# Reading a minibinder interface on ribosomal protein S1p

A single tyrosine is the only aromatic residue at this site on SSU ribosomal protein S1p, from an uncultured Gammaproteobacteria bacterium. Its helix also carries glutamates, and a loop leads on to a leucine-rich helix. An 88-residue minibinder contacts all three segments.

Target sequence, possibly one domain of the protein: MEEDDFMSYASTHKKGSIVEVTVAEVTSSGAVVELADEITGYLKAGEISEERVDDVSTVLKVGDKIEVAIVNIDRKTRNISVSIKAKNSAEEKAAMANYNKQSSDAVEGATLGDLLKKAKQ

Starting binder: SKEVEKAVDDLVIVIEYLMKKGYSNVIVKVPLLKIRTYLAKKRKSWIILLKPLKGADKKIPKRIYRKLKKKLRKLLPKKKIRFKYLDN

Folding the sequences together gives this model.
């Protein structure tokens, strides 16, 4: 036990990392999730979706595997916060960046009419 | 109007075709309406962006966006699709 598991996890993961976690405990206000063996994090109800979630147990259950973004790793309190909303926002931002890159070049995308002809072949 | 419904129906056909073929990072242009859509594949989901260009009608692109979202969720309920409207 020369290096504890929390500090090892914190050294290899950072804010914004998207990880698959397993729901370990559920309450009405949030869920405890397992990020790795003996490494847990917390998912607040407000971080699940843009729609209000009054009772997390109606949308998550113990054993569910979900994708989340790491929002914060607090080394002093050894708390890890995760968010589904942050994961979704990061993916949307990346998609918008790719769209802007393609649209700013002289790259010509296909028209609806052209693609419609291919779809109906 | 009829133009909105035709554009939505055509977009549904094309988007389903692109998803079936597994194409990602595709810009679909609707020049008459000055609208672009963008289809991106993520690990377990799809992202569809709709953006009105300069000169587009003030209301039509948002109507197309809402109708497209409703139809695709109804036709493809097992696919995880996230939608975003990109206002200027």
């Amino acid at each position: 036990m020369e290096e504890d598991d929390f500090m090892s996890y914190a050294s290899t993961h950072k804010k914004g990392s998207i990880v698959e976690v397993t729901v370990a405990e559920v309450t009405s206000s949030g869920a405890v999730v397992e990020l790795a063996d003996e490494i847990t994090g917390y998912l607040k109800a407000g971080e699940i979706s843009e729609e209000r979630v009054d009772d997390v147990s109606t949308v998550l259950k113990v054993g569910d595997k979900i994708e989340v973004a790491i929002v914060n790793i607090d080394r002093k309190t050894r708390n890890i916060s995760v968010s589904i909303k942050a994961k979704n926002s990061a993916e949307e931002k990346a998609a918008m960046a790719n769209y802007n890159k393609q649209s700013s070049d002289a790259v010509e995308g296909a028209t609806l009419g052209d693609l419609l002809k291919k779809a109906k072949q | 109007s009829k133009e909105v419904e035709k554009a939505v129906d055509d977009l549904v056909i094309v988007i389903e075709y692109l998803m079936k073929k597994g194409y990602s990072n595709v810009i679909v242009k609707v020049p008459l309406l000055k609208i672009r859509t963008y289809l991106a594949k993520k690990r377990k989901s799809w992202i569809i962006l709709l953006k009105p260009l300069k000169g587009a009608d003030k209301k039509i692109p948002k109507r197309i966006y809402r109708k497209l979202k409703k139809k695709l969720r109804k036709l493809l309920p097992k696919k995880k699709i996230r939608f975003k409207y990109l206002d200027n």

All structures and binding changes here are computed predictions, not measurements. Each variant makes substitutions in the running best, which is initially the starting binder.

## Variant 1

Problem: What follows from combining p.Lys29Arg in strand 1 with p.Tyr38Trp in strand 2?

Solution: Computed binding goes down sharply. Lys29 formed a salt bridge with target Glu108, while Tyr38 lay against target Ala95, Asn98 and Tyr99. The variant has no reliable placement, and neither larger side chain can be blamed alone.

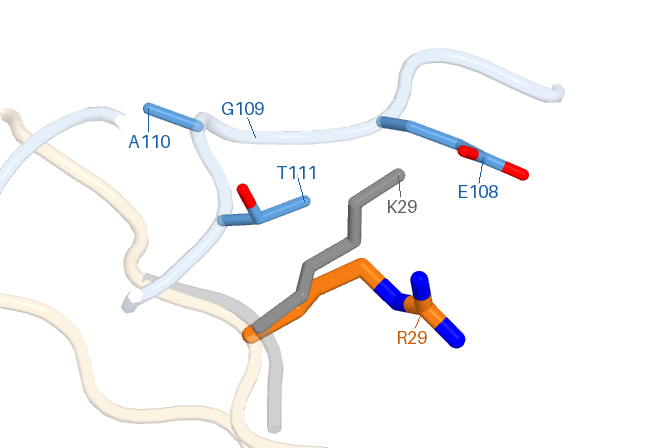
Position 29 in p.Lys29Arg, with the old side chain gray, the new one orange and target Glu108 to Thr111 blue. These views use one predicted model apiece and draw its polar contacts as dashes; only those that persist from model to model count as bonds in the text.

## Variant 2

Problem: How does p.Leu11Ala in helix 1 fare?

Solution: It ranks far worse. Leu11 touched target Leu112, and with alanine the complex becomes uncertain. A methyl group is probably too short to cover that leucine.

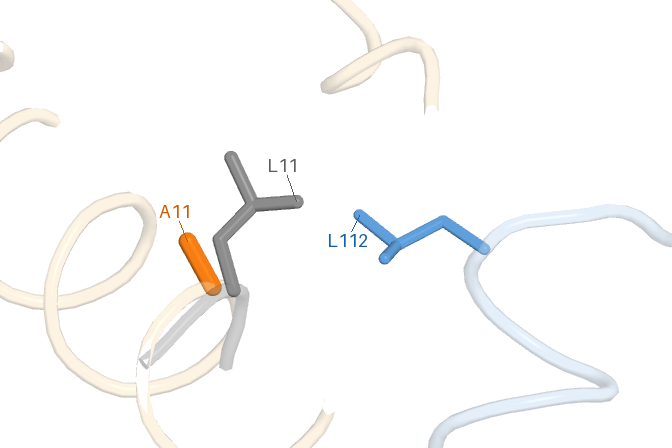
The p.Leu11Ala substitution beside target Leu112.

## Variant 3

Problem: What happens when p.Leu11Trp accompanies p.Lys29Leu?

Solution: This is a much poorer predicted binder. Leu11 met target Leu112 and Lys29 bonded to the preceding target loop, but no dependable arrangement remains. Tryptophan may crowd the interface, though the two effects cannot be separated.

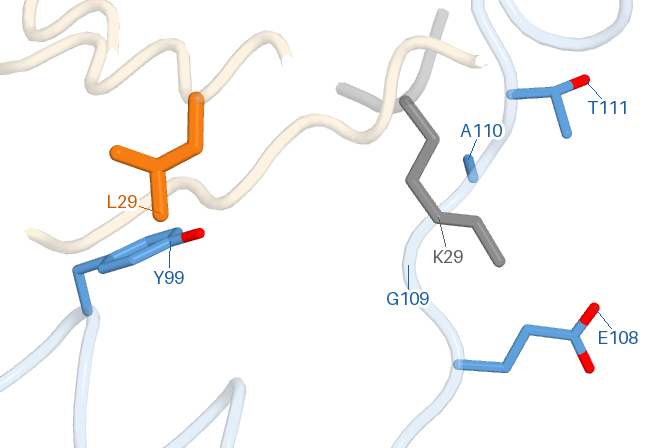
The p.Lys29Leu substitution, overlaid on the earlier pose, with target Tyr99 and Glu108 to Thr111.

## Variant 4

Problem: What does p.Ile47Glu do in strand 3?

Solution: The modelled interaction gets far weaker. Ile47 rested on target Glu91, Glu92 and Ala95. The new contacts are unresolved, but a carboxylate beside those glutamates would probably be repelled.

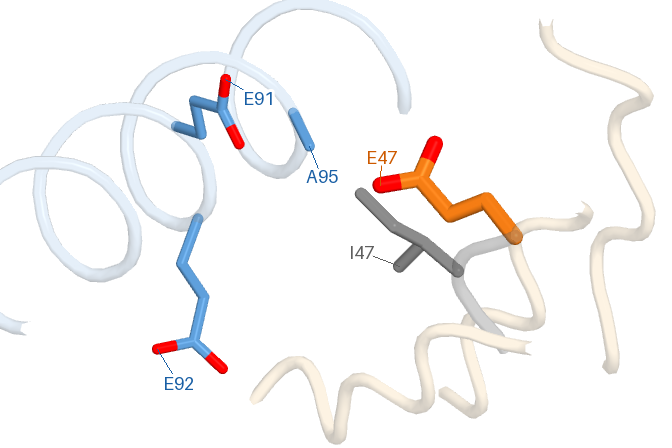
The p.Ile47Glu substitution near target Glu91, Glu92 and Ala95.

## Variant 5

Problem: How does p.Ala40Pro in strand 2 compare?

Solution: It is computed to be highly unfavorable. Ala40 only grazed target Ala95, yet the binder now lacks a settled position. Proline has no backbone amide hydrogen and may disrupt the sheet.

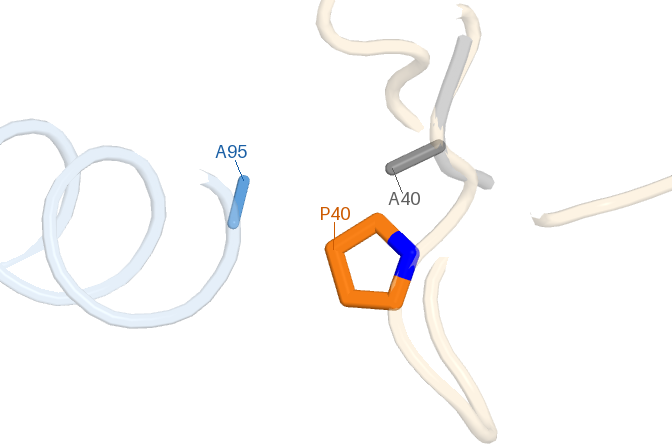
The p.Ala40Pro substitution, overlaid on the earlier pose, beside target Ala95.

## Variant 6

Problem: What comes of p.Arg36Lys in strand 2 with p.Arg82Asn in strand 4?

Solution: The pair ranks worse. Arg36 brushed target Tyr99 and Ser103, while Arg82 formed salt bridges with target Glu91 and Glu92. Losing that charge pairing is a plausible cause, but it is not isolated and the new geometry is uncertain.

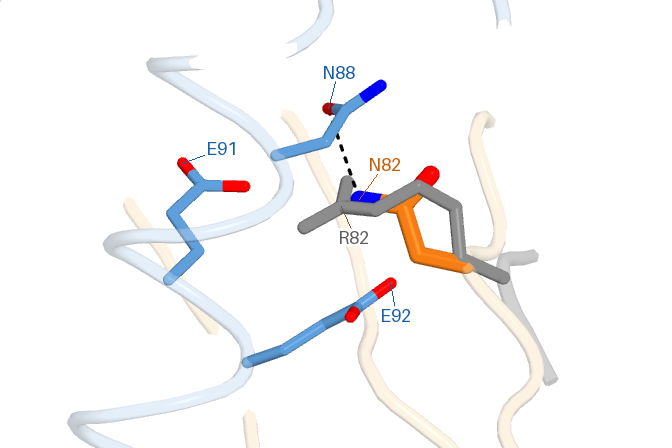
The p.Arg82Asn substitution with target Asn88, Glu91 and Glu92.

## Variant 7

Problem: What is the effect of p.Tyr17Trp in helix 1?

Solution: Computed binding goes up, and Trp17 enters the running best. Both rings lie against target Lys118 and Ala119. The broader indole may cover the lysine's hydrocarbon stem and the alanine more fully.

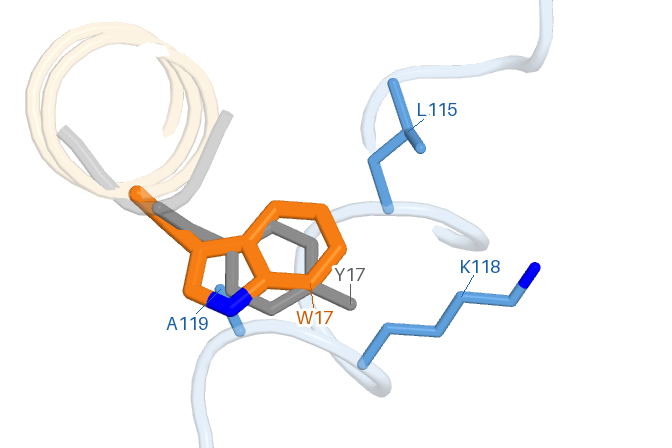
The p.Tyr17Trp substitution with target Leu115, Lys118 and Ala119.

## Variant 8

Problem: How does the loop charge reversal p.Lys80Asp fare?

Solution: It ranks about the same and is not kept. Neither side chain steadily contacts the target, which may explain the indifference.

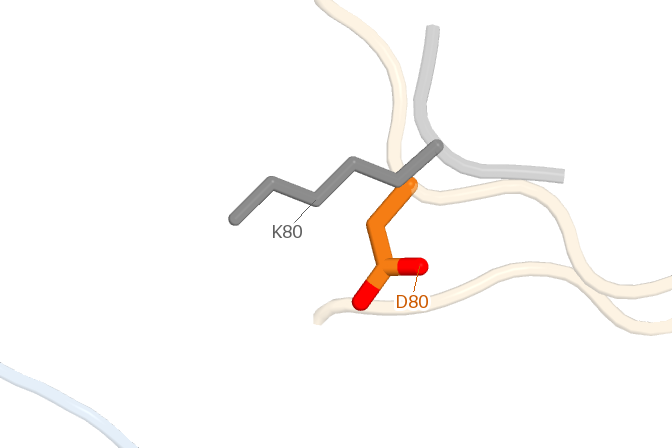
The p.Lys80Asp substitution, with no target residue close enough to draw.

## Variant 9

Problem: What follows from p.Tyr38Glu in strand 2?

Solution: The result is a far poorer predicted binder. Tyr38 covered target Ala95, Asn98 and Tyr99, whereas glutamate yields no trustworthy complex. A charged group probably cannot replace the ring's packing surface.

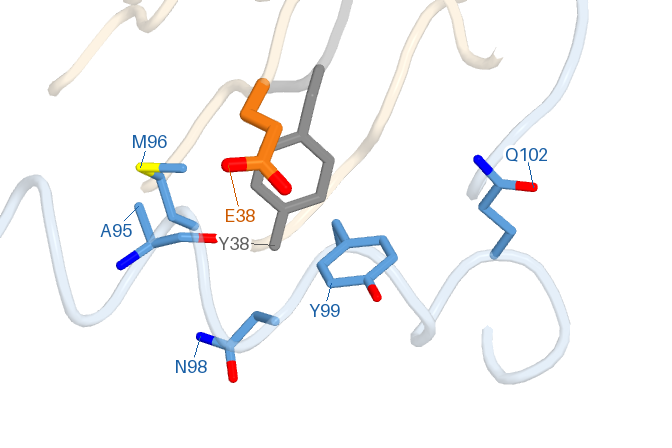
The p.Tyr38Glu substitution near target Ala95, Asn98 and Tyr99.

## Variant 10

Problem: What do p.Tyr38Phe and p.Lys42Met do together in strand 2?

Solution: The modelled interaction gets stronger, and both are carried forward. Phe38 keeps target Asn98 and Tyr99 but leaves Ala95, and Met42 meets target Glu91 as lysine did. Binder Leu49 also reaches target Tyr99, and binder Lys78 pairs with target Glu51. A less polar strand face may help, though neither substitution earns sole credit.

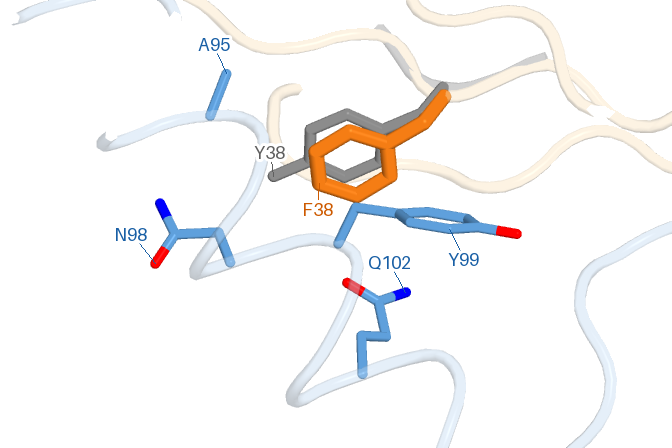
The p.Tyr38Phe substitution near target Ala95, Asn98 and Tyr99.

## Variant 11

Problem: How do p.Asp10Gln and p.Val14Phe in helix 1 compare with the running best?

Solution: Computed binding goes down. Phe14 retains valine's target partners, Leu112, Leu115 and Leu116, but Gln10 loses Leu116. Binder Leu11, Ile13 and Trp17 also lose contacts, suggesting that the bulky ring pushes the helices apart, although glutamine may contribute.

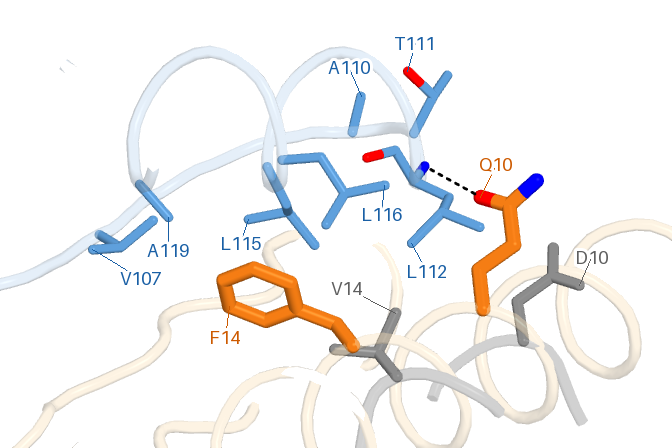
The p.Asp10Gln and p.Val14Phe substitutions with target Leu112, Leu115 and Leu116.

## Variant 12

Problem: What does p.Met42Ile do in strand 2?

Solution: It gives a better predicted binder and becomes the running best. Ile42 adds target Ala94 and Ala95 to methionine's Glu91 contact, so a branched hydrocarbon seems to suit this alanine patch. Binder Asn25 gains a hydrogen bond to target Asn98, while binder Ile47 and Leu49 give up some packing.

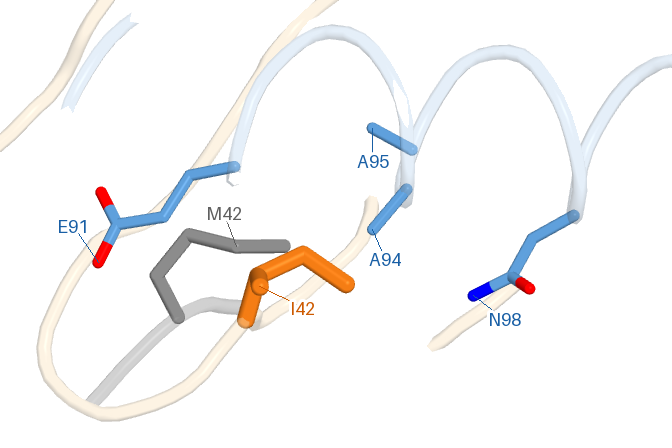
The p.Met42Ile substitution with target Glu91, Ala94, Ala95 and Asn98.

## Variant 13

Problem: What comes of p.Phe38Met on the same strand?

Solution: It ranks far worse. Methionine still reaches target Asn98 and Tyr99, but binder Lys29 loses bonds to target Glu108 and Gly109, and binder Ser45 to target Glu91. A flexible chain may seat the sheet less well than a flat ring.

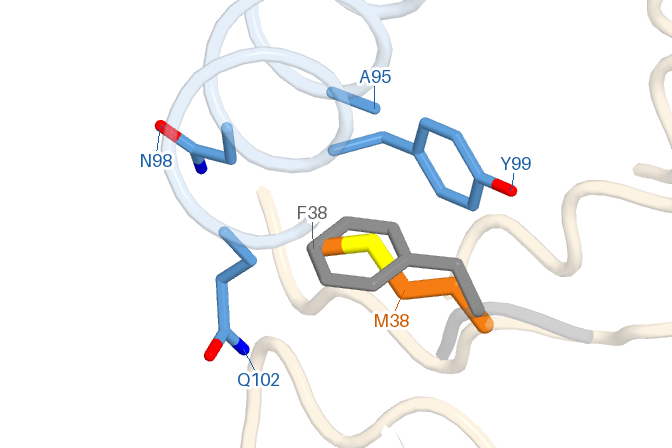
The p.Phe38Met substitution near target Asn98 and Tyr99.

## Variant 14

Problem: What happens with p.Trp17Tyr in helix 1 plus p.Arg43Ser in a loop?

Solution: The combination is computed to be unfavorable. Tyr17 keeps the same partners but undoes variant 7. Ser43 replaces a salt bridge to target Glu67 with a hydrogen bond and loses target Ile18. Both changes may contribute.

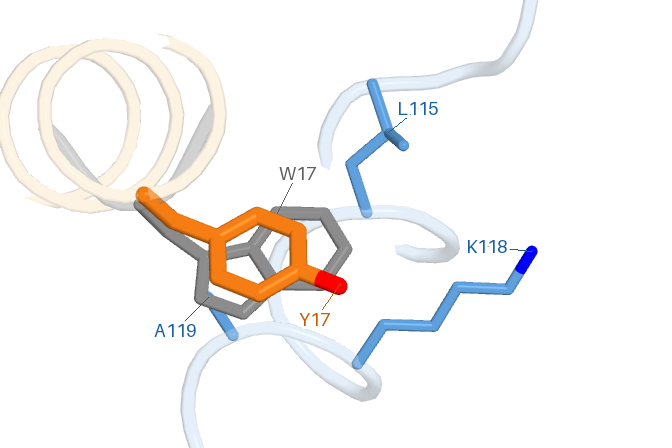
The p.Trp17Tyr substitution with target Leu115, Lys118 and Ala119.

## Variant 15

Problem: How does p.Ser24Lys in a loop fare?

Solution: Computed binding holds roughly level, so Ser24 stays. Neither residue has a lasting target contact, and the added charge apparently finds no partner.

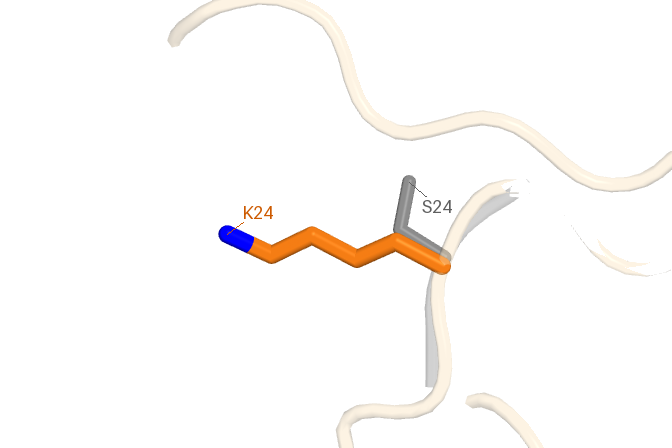
The p.Ser24Lys substitution, with no target residue near enough to show.

## Variant 16

Problem: What is the effect of p.Lys84Arg in strand 4?

Solution: The ranking hardly moves, and Lys84 remains. Arginine trades packing against target Met96 for a salt bridge with target Glu92, while binder Lys29 loses bonds to target Glu108 and Gly109. Gains and losses may cancel.

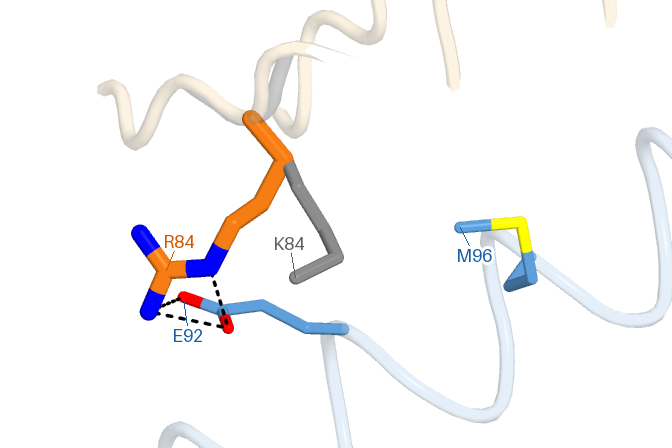
The p.Lys84Arg substitution with target Glu92 and Met96.

## Variant 17

Problem: What follows from p.Lys29Asn in strand 1?

Solution: It is computed to be about neutral and is not adopted. Asparagine loses some packing and the salt bridge to target Glu108, but keeps hydrogen bonds to the target backbone at Gly109, Ala110 and Leu112. These appear to matter more than the charge.

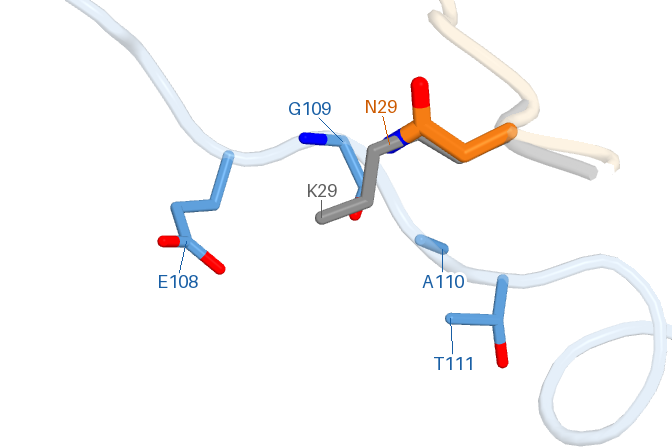
The p.Lys29Asn substitution beside target Glu108 to Thr111.

## Variant 18

Problem: How does p.Phe38Leu in strand 2 compare?

Solution: The modelled interaction gets much weaker. Leucine keeps target Tyr99 but loses Asn98, and binder Ser45 no longer bonds to target Glu91. As with methionine, hydrophobicity without a ring seems insufficient.

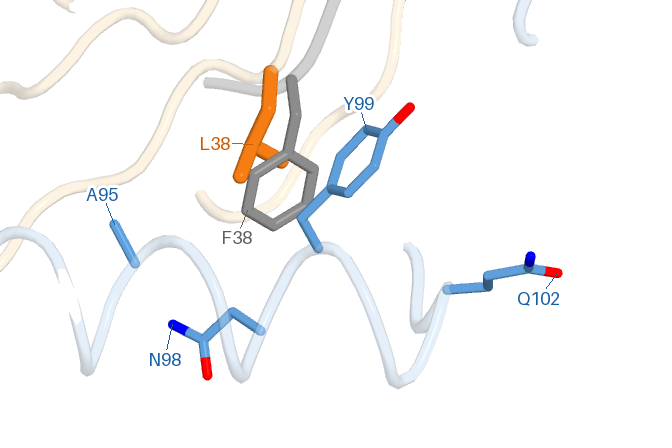
The p.Phe38Leu substitution near target Asn98 and Tyr99.

## Variant 19

Problem: What does p.Ile13Val do in helix 1?

Solution: Predicted binding is little changed, and Ile13 stays. Valine still reaches target Leu116, so the extra carbon seems dispensable. The salt bridge from binder Lys29 to target Glu108 disappears without evident cost.

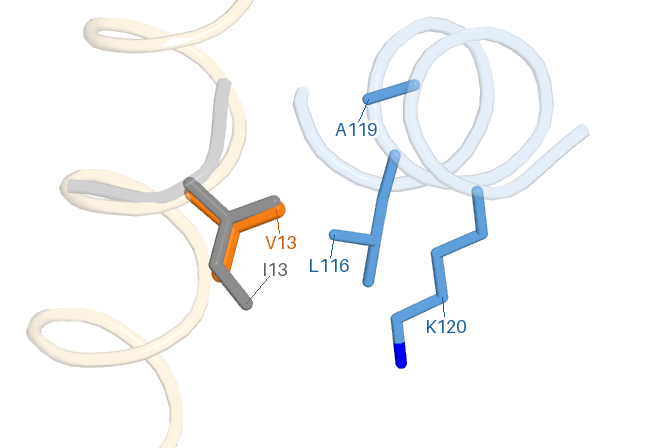
The p.Ile13Val substitution with target Leu116, Ala119 and Lys120.

## The final design and what the predictions favor

The overall best is variant 12, carrying p.Tyr17Trp, p.Tyr38Phe and p.Lys42Ile. It is a far better predicted binder than the start.

Final sequence: SKEVEKAVDDLVIVIEWLMKKGYSNVIVKVPLLKIRTFLAKIRKSWIILLKPLKGADKKIPKRIYRKLKKKLRKLLPKKKIRFKYLDN

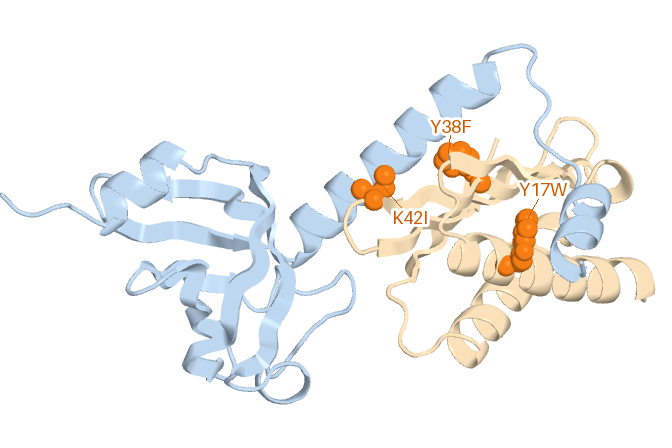
The final complex, with the target pale blue, the binder pale orange and side chains that differ from the start as orange spheres.

Against target Leu112, Leu115 and Leu116, the predictions favor aliphatic binder residues: Leu11, Val14, and isoleucine or valine at 13. Tryptophan is preferred at 17, over target Lys118 and Ala119. Binder position 29 pairs with the target backbone and accepts lysine or asparagine.

Along the target's tyrosine-bearing helix, they favor a six-membered aromatic ring at binder position 38 and isoleucine at 42. Binder Arg43 and Arg82 complement target glutamates, although neither was changed alone.

The predictions argue against glutamate, methionine or leucine at binder position 38, alanine at 11, proline at 40 and glutamate at 47. Bulky rings at 11 and 14, and tryptophan at 38, also look risky, on the weaker evidence of paired substitutions.